Side-chain changes in a minibinder against a bacterial CENP-V/GFA protein

The target is a CENP-V/GFA domain-containing protein from bacteria.

Target sequence: MTSQETEVFTGACGCGQVTYRMSSAPMFVHCCHCQECQKQTGSAYVLNAIIEADRVSCSGETTEHSLATPSGKGQIITRCASCGTAVFSSYLVRLGKLTYVRVGTLDNPDLCPPDAQIFTASKQAWVPLNKDIPIFENFYEFKDVWPEEAYRRLNAIFG

Starting binder sequence: SGPELDKLLKRARIVVERAFFKPEALDSEAESLSDEELEMLYNFGKNPEKVKEVFGFMSEVFGDLVEIVEEVLERRRRERRR

Predicted starting complex, target first:
């Protein structure tokens, strides 16, 4: 008998009213130090796990908050309707294709360590960077950074 | 027009990749372009096969840029006709 153990990618808001499951590992995980991420969270950075939207199931009541740009092409933040914990975000034009899961809301956030540290030009001065994880002052090109399998997953959503 | 378009498209690829997670980059790019450059992007955006060939899975983000380009062009035309 072989043991097949699947990692469990479940999470919840702070009050437990919203729960969710990722049916696979994410494609890629960002540790983002940009000023907008700092303002959205009130923290030094945010970890977002990037995954196909159809691989995330969610229960409980949520609200959506739009973070618009001048053109209206901004982000939507999904929060627990009761306690306000942000669990997901998405870019407006790509609603329904990608979900960005807030790693800190996973039951076991150590399942999703960052694959890249981005927008470090805006990082808070006290925060040390992990030299074993790629560091980008601003951003990068997907094809140069994403593993081939993850890049194929991303390409398949839009192809 | 071919070499000028190629340079503009290379620039656009950089912006659309950045905008994938920082969408305000699209607005900044469009506002920085000349009317001639905006027209070139707008016209290129009308060919979905060429857009997909150049931008691949980023074609939707490029589509967002083209929408903003159109809005900037219309605004600048109205400002000249005041």
């Amino acid at each position: 008998m072989t043991s097949q153990e699947t990692e469990v990618f479940t999470g919840a808001c702070g009050c437990g009213q919203v729960t969710y499951r990722m049916s696979s590992a994410p494609m890629f995980v960002h540790c983002c130090h940009c000023q907008e991420c700092q303002k959205q969270t009130g923290s030094a950075y945010v970890l977002n796990a990037i995954i196909e939207a159809d691989r995330v199931s969610c229960s409980g009541e949520t609200t959506e908050h739009s973070l618009a740009t001048p053109s209206g092409k901004g982000q939507i933040i999904t929060r627990c309707a009761s306690c306000g914990t942000a669990v997901f975000s998405s870019y407006l034009v790509r609603l329904g294709k990608l979900t960005y899961v807030r790693v800190g809301t996973l039951d076991n956030p150590d399942l999703c360590p960052p694959d890249a540290q981005i927008f470090t030009a805006s990082k808070q001065a006290w925060v040390p960077l992990n030299k074993d994880i790629p560091i980008f002052e601003n951003f990068y090109e997907f094809k140069d950074v994403w593993p081939e399998e993850a890049y194929r997953r991303l390409n398949a959503i839009f192809g | 027009s071919g070499p000028e378009l190629d340079k503009l498209l290379k620039r656009a690829r950089i912006v659309v990749e950045r905008a994938f997670f920082k969408p305000e980059a699209l607005d900044s790019e469009a506002e920085s372009l000349s009317d001639e450059e905006l027209e070139m992007l707008y016209n290129f955006g009308k060919n979905p096969e060429k857009v997909k060939e150049v931008f691949g899975f980023m074609s939707e983000v490029f589509g967002d840029l083209v929408e903003i380009v159109e809005e900037v062009l219309e605004r600048r035309r109205r400002e000249r006709r005041r």

All structures and binding changes here come from a model's prediction of each variant's interface, not from measurement.

The first mutant carries F20Q, in helix 1 of the binder, where the phenylalanine rests against target R94, L98, F142 and F158. In the presence of F20Q, predicted binding to the target appears greatly diminished. The model cannot place this mutant reliably, so there are no new contacts to read. A polar amide is probably a poor match for such a greasy patch, and the starting design is kept.

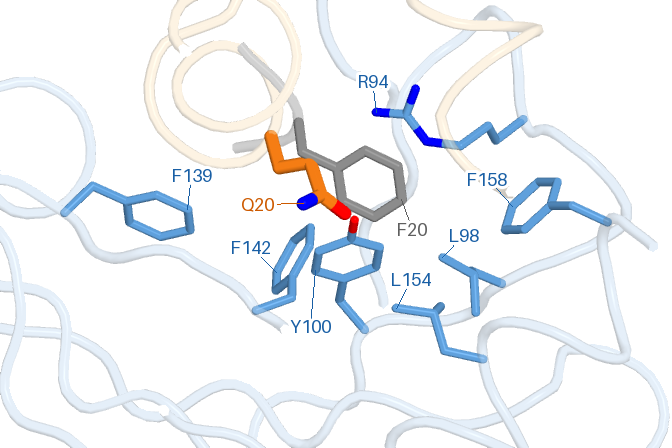
F20Q laid onto the earlier design's pose, with the old side chain in gray, the new one in orange and target residues including R94, L98, F142 and F158 in blue. Here and below, any dashes link polar atoms that lie close in one sampled model; only those that persist from model to model count as bonds in the text.

D27I changes an aspartate in helix 2 that touches target P70 and S71 and hydrogen bonds to the side chain and backbone of S71. After D27I, the predicted affinity for the target is lower, and the edit is dropped. Again the binder's placement is uncertain. An isoleucine side chain cannot form hydrogen bonds, which may cost the binder its hold on this target loop.

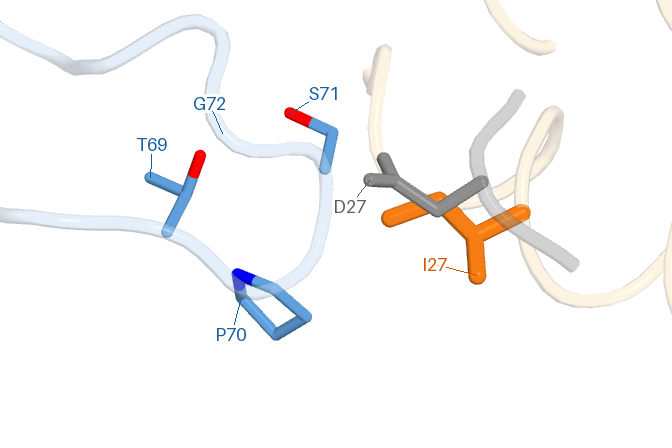
D27I beside target T69, P70, S71 and G72.

E17S replaces a helix 1 glutamate that lies against target E141. With E17S in the binder, the model suggests a better binder than the starting design. The serine touches target F139 and F142 and hydrogen bonds to the backbone of F142. Nearby, binder R13 gains a salt bridge with target E141 and binder I14 reaches target Y140, although binder D27 loses its hydrogen bonds to target S71. Removing a negative charge beside another probably helps, and the short side chain may let the helix settle closer. This mutant becomes the best design so far.

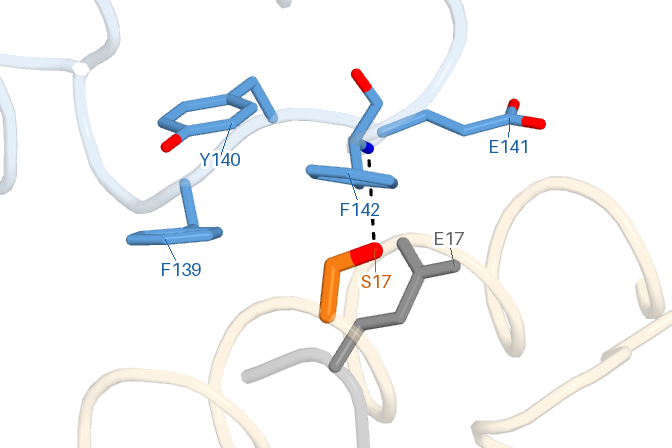
E17S with target F139, Y140, E141 and F142.

R18A shortens the next residue of helix 1, an arginine lying against target F119 and F139. The prediction flags R18A as probably tighter than the best design so far. The alanine keeps only the contact with F139. The backbone of binder F20 now hydrogen bonds to target Y100 in place of R94, and binder D27 regains a hydrogen bond to target S71, while binder S17 loses its bond to the target backbone. A methyl group may fit this aromatic surface more easily than a long, charged side chain. R18A is carried forward with E17S.

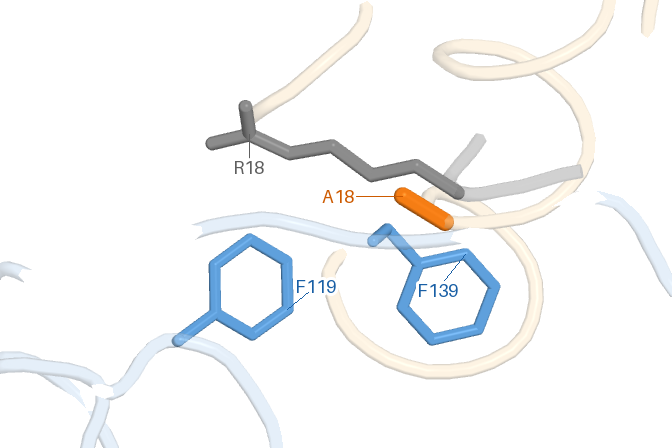
R18A next to target F119 and F139.

F20I exchanges a ring for a branched aliphatic side chain. At this stage the phenylalanine touches target L98, F142 and F158, with its backbone bonded to target Y100. Against the target, the F20I variant is predicted to perform better than the best design so far. The isoleucine keeps the backbone bond and sits against target Y91 and F158. Unlike glutamine, it preserves the hydrophobic character of the position, and its shape may suit the space better than a flat ring. The best design so far is now E17S+R18A+F20I.

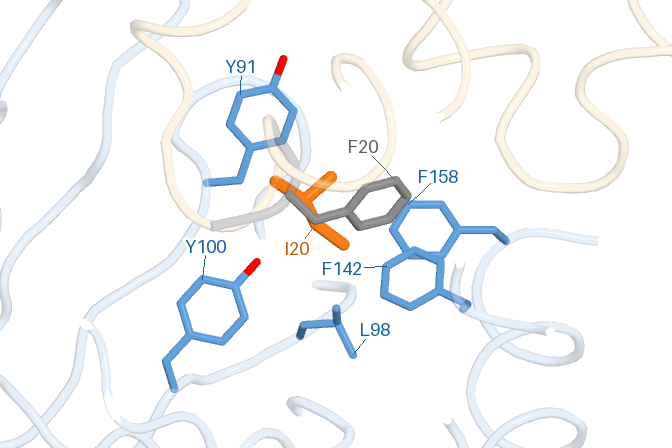
F20I among target Y91, L98, Y100, F142 and F158.

E60Y alters helix 5, where the glutamate forms a salt bridge with target R94 and also hydrogen bonds to it through the binder backbone. In the presence of E60Y, modelled binding appears sharply diminished, and the edit is set aside. The tyrosine finds no consistent partner on the target, so both links to R94 are gone. A bulky, neutral ring probably prevents this part of the helix from settling beside the arginine.

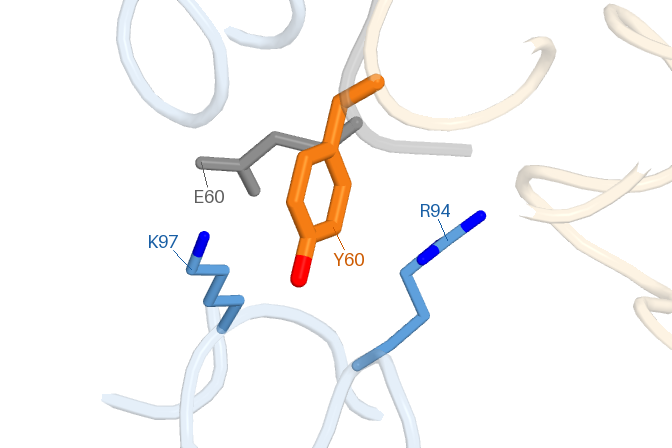
E60Y near target R94 and K97.

I20V removes one carbon from the helix 1 isoleucine that touches target Y91 and F158. After I20V, the computed affinity for the target is lower. The backbone hydrogen bond to target Y100 survives, but the valine reaches neither aromatic ring. Being hydrophobic is apparently not enough here, since the side chain also needs the length to span the gap. Isoleucine stays.

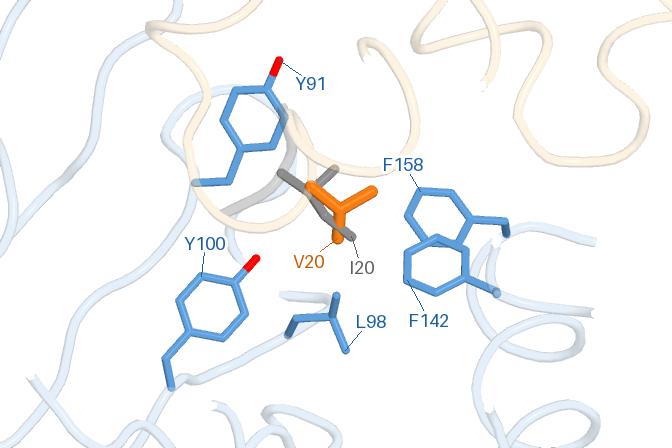
I20V with target Y91, L98, Y100, F142 and F158.

F21M changes a helix 1 phenylalanine nestled among target H30, I50, Y100, F139 and F142. With F21M, the design is expected to be a poorer binder than the best design so far. The methionine still meets H30, Y100 and F139 but misses I50 and F142. A thin, flexible chain probably fills this largely aromatic pocket less completely than a rigid ring does. Binder F21 is retained.

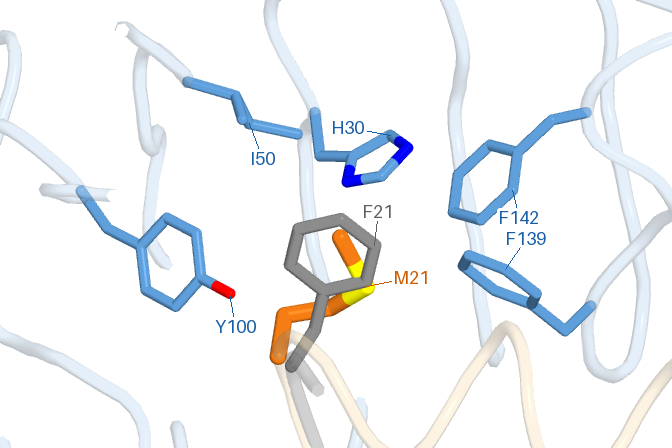
F21M surrounded by target H30, I50, Y100, F139 and F142.

E24W replaces a helix 2 glutamate that touches target E36, a residue of the same charge. The model flags E24W as probably indistinguishable from the best design so far. The tryptophan spreads over target E36, L67, T69 and Q75, and the backbone of binder F21 gains a hydrogen bond to target Q75. Relieving a repulsion and covering more surface would ordinarily seem helpful, so the contacts do not explain the tie. The edit is not carried forward.

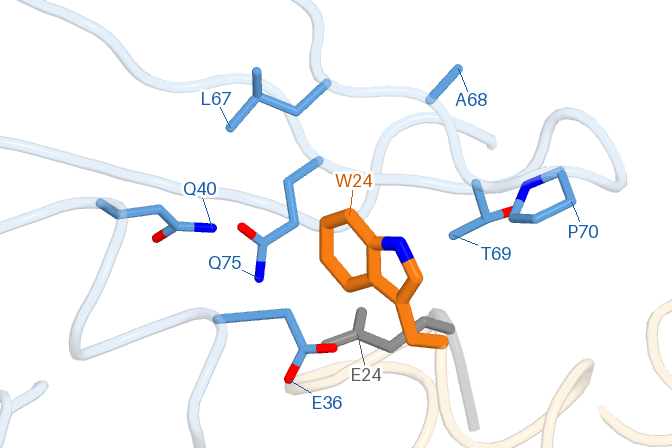
E24W alongside target residues including E36, L67, T69 and Q75.

D64I changes a helix 5 aspartate that leans on target K73, hydrogen bonds to target Y91 and forms a salt bridge with target R94. Against the target, the D64I variant is predicted to perform far worse than the best design so far. The isoleucine keeps only the contact with K73, and binder E60 also loses its backbone bond to R94. The carboxylate seems to organize a polar network that a hydrocarbon cannot join, and the aspartate stays.

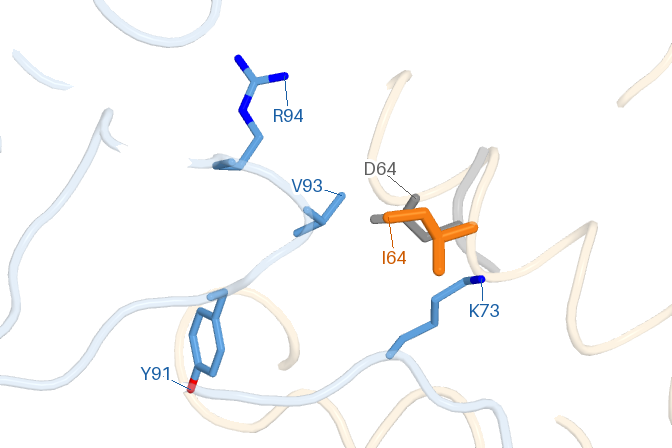
D64I facing target K73, Y91, V93 and R94.

E67R reverses the charge of a glutamate one turn further along helix 5, which pairs with target K73 in a salt bridge. In the presence of E67R, predicted binding appears much diminished. The arginine puts a positive charge close to the lysine, and binder D27 loses a hydrogen bond to target T69. Turning an attraction into a repulsion is the likeliest cause. The edit is discarded.

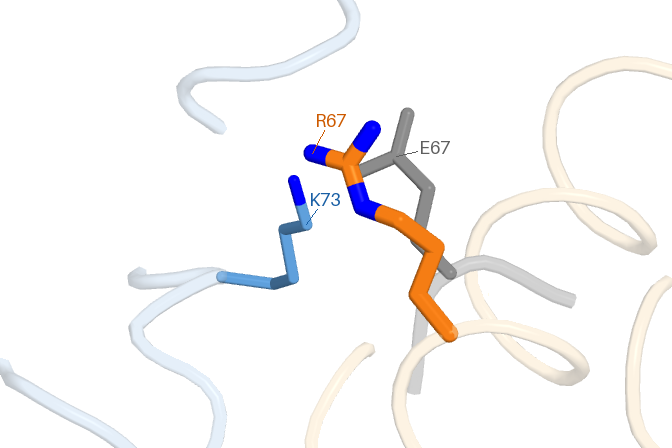
E67R opposite target K73.

F57L lies in a binder loop, where the phenylalanine covers target F142, Y151, L154, N155 and F158. After F57L, the predicted affinity for the target is about the same. The leucine gives up F142 but holds the other contacts, all of them on a target helix. An aromatic ring therefore seems dispensable at this position. With no clear gain, the best design so far keeps F57.

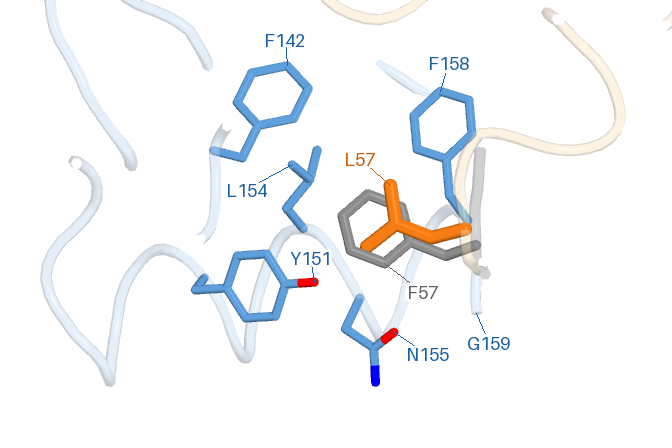
F57L with target residues including F142, Y151, L154, N155 and F158.

I20Y puts a phenol ring in place of the helix 1 isoleucine that contacts target Y91 and F158. With I20Y in the binder, the prediction is for a poorer binder than the best design so far. The tyrosine keeps the backbone bond to target Y100 and touches target F142 and F158, but not Y91. In helix 5, binder E60 loses its salt bridge with target R94, and binder D64 loses its hydrogen bond to target Y91. The larger, more polar side chain may disturb that neighboring network, and it is not adopted.

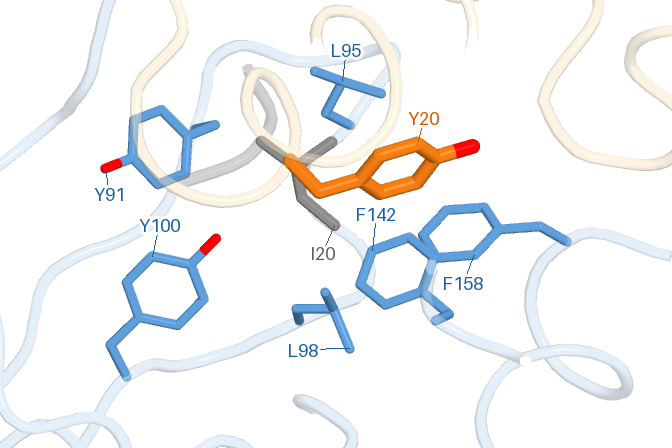
I20Y amid target residues including Y91, Y100, F142 and F158.

E60D shortens the helix 5 glutamate that holds target R94 through a salt bridge and a backbone hydrogen bond. The prediction flags E60D as probably no different from the best design so far. The aspartate keeps the backbone bond but loses the salt bridge. Read alongside E60Y, this suggests that the salt bridge itself matters little, provided that a modestly sized acidic residue leaves the backbone in place. The glutamate is kept.

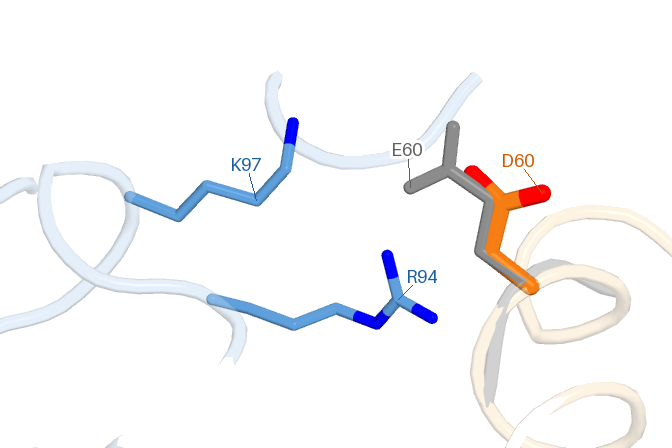
E60D beside target R94 and K97.

F57V places a small branched residue at the loop position where phenylalanine spans target F142, Y151, L154, N155 and F158. Against the target, the F57V variant is expected to perform on par with the best design so far. The valine touches only Y151 and N155. Elsewhere, binder E60 gains a salt bridge with target K97 and the backbone of binder F21 bonds to target Q75. These gains may offset the lost packing, or position 57 may contribute less than its broad footprint suggests. The edit is not taken up.

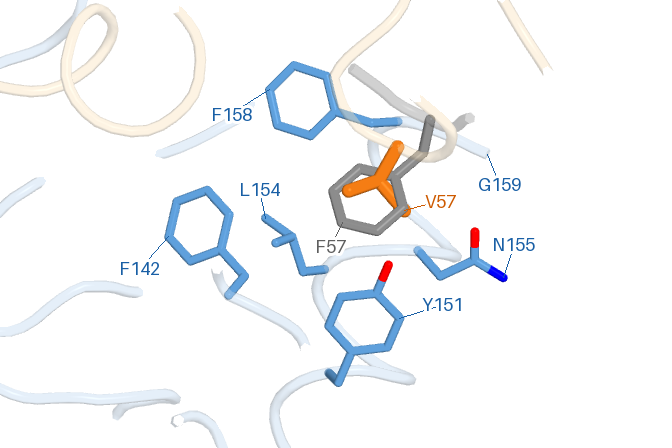
F57V near target residues including F142, Y151, L154, N155 and F158.

D64N swaps acid for amide at the helix 5 aspartate that engages target K73, Y91 and R94. In the presence of D64N, computed binding appears greatly diminished. The asparagine still touches K73, but it makes neither the hydrogen bond to Y91 nor the salt bridge with R94. Because asparagine is nearly the same size as aspartate, this mutant points to the negative charge more directly than D64I does. Binder D64 remains.

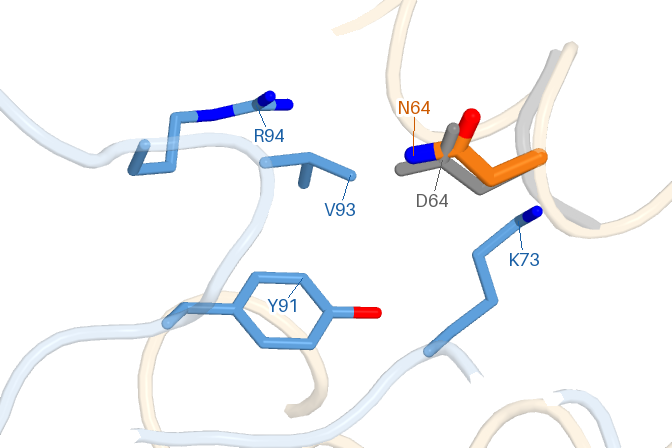
D64N with target K73, Y91, V93 and R94.

V61Y enlarges a helix 5 valine that only grazes target Y91. After V61Y, the modelled affinity for the target is lower, and the valine is kept. The tyrosine lies against target Y91, R94 and F158, while binder I20 loses Y91 and F158 and touches target F142 instead. The new ring probably competes for a surface that the isoleucine already covers well, so its contacts come at a neighbor's expense.

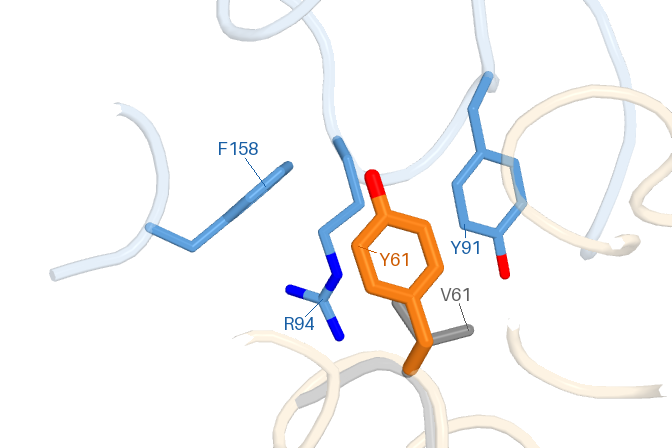
V61Y next to target Y91, R94 and F158.

S17F puts a large ring at the helix 1 serine that touches target F139 and F142. With S17F, the design is predicted to be a poorer binder than the best design so far. The phenylalanine keeps those partners and adds target Y140, W146 and L154, but binder I20 loses target Y91 and binder F21 loses target F142. As the earlier change from glutamate to serine also suggests, a small residue here may let the rest of helix 1 seat properly. The serine stays.

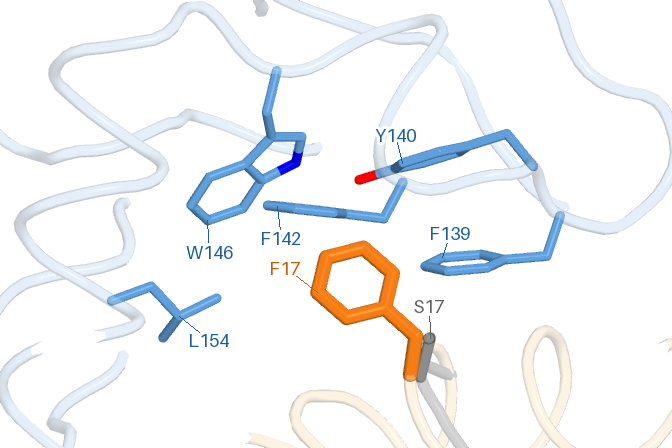
S17F among target F139, Y140, F142, W146 and L154.

The best design overall is E17S+R18A+F20I. It is predicted to bind far better than the starting design, and the model is confident of its interface.

Final binder sequence: SGPELDKLLKRARIVVSAAIFKPEALDSEAESLSDEELEMLYNFGKNPEKVKEVFGFMSEVFGDLVEIVEEVLERRRRERRR

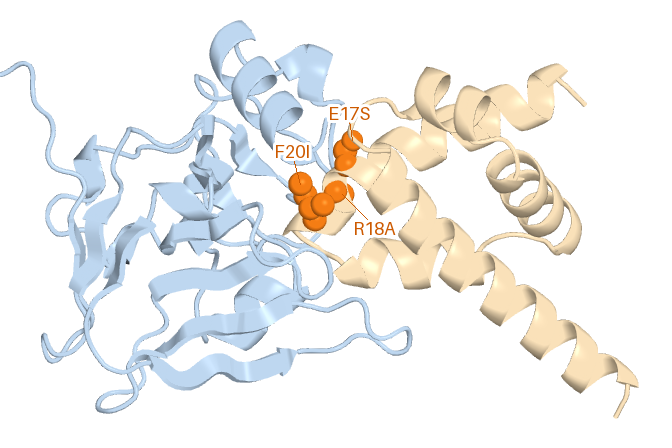
The whole final complex, with the target in pale blue, the binder in pale orange and the side chains changed by E17S+R18A+F20I as orange spheres.

The predictions favor a binder whose helix 1 fits closely against the target's aromatic surface. Binder position 21 does better with phenylalanine than methionine in the pocket formed by target H30, I50, Y100, F139 and F142. Binder position 20 favors a medium-sized hydrophobic residue, isoleucine, that reaches target Y91 and F158, while polar, shorter and aromatic alternatives all fare worse. Binder positions 17 and 18 favor small residues, serine and alanine, over target F139.

Around that core, the predictions favor specific polar partners. Binder D64 and E67 supply negative charge for target R94 and K73, binder position 60 accepts either acidic residue but not tyrosine, and binder D27 provides hydrogen bonds to the target loop at T69 and S71. Binder position 57 tolerates smaller hydrophobic residues, and position 24 accepts tryptophan as readily as glutamate. The changes to avoid are removing or reversing the acidic charges at binder positions 60, 64 and 67, making position 27 hydrophobic, and adding bulk at 17 or 61, where extra contacts appear to displace those of the core.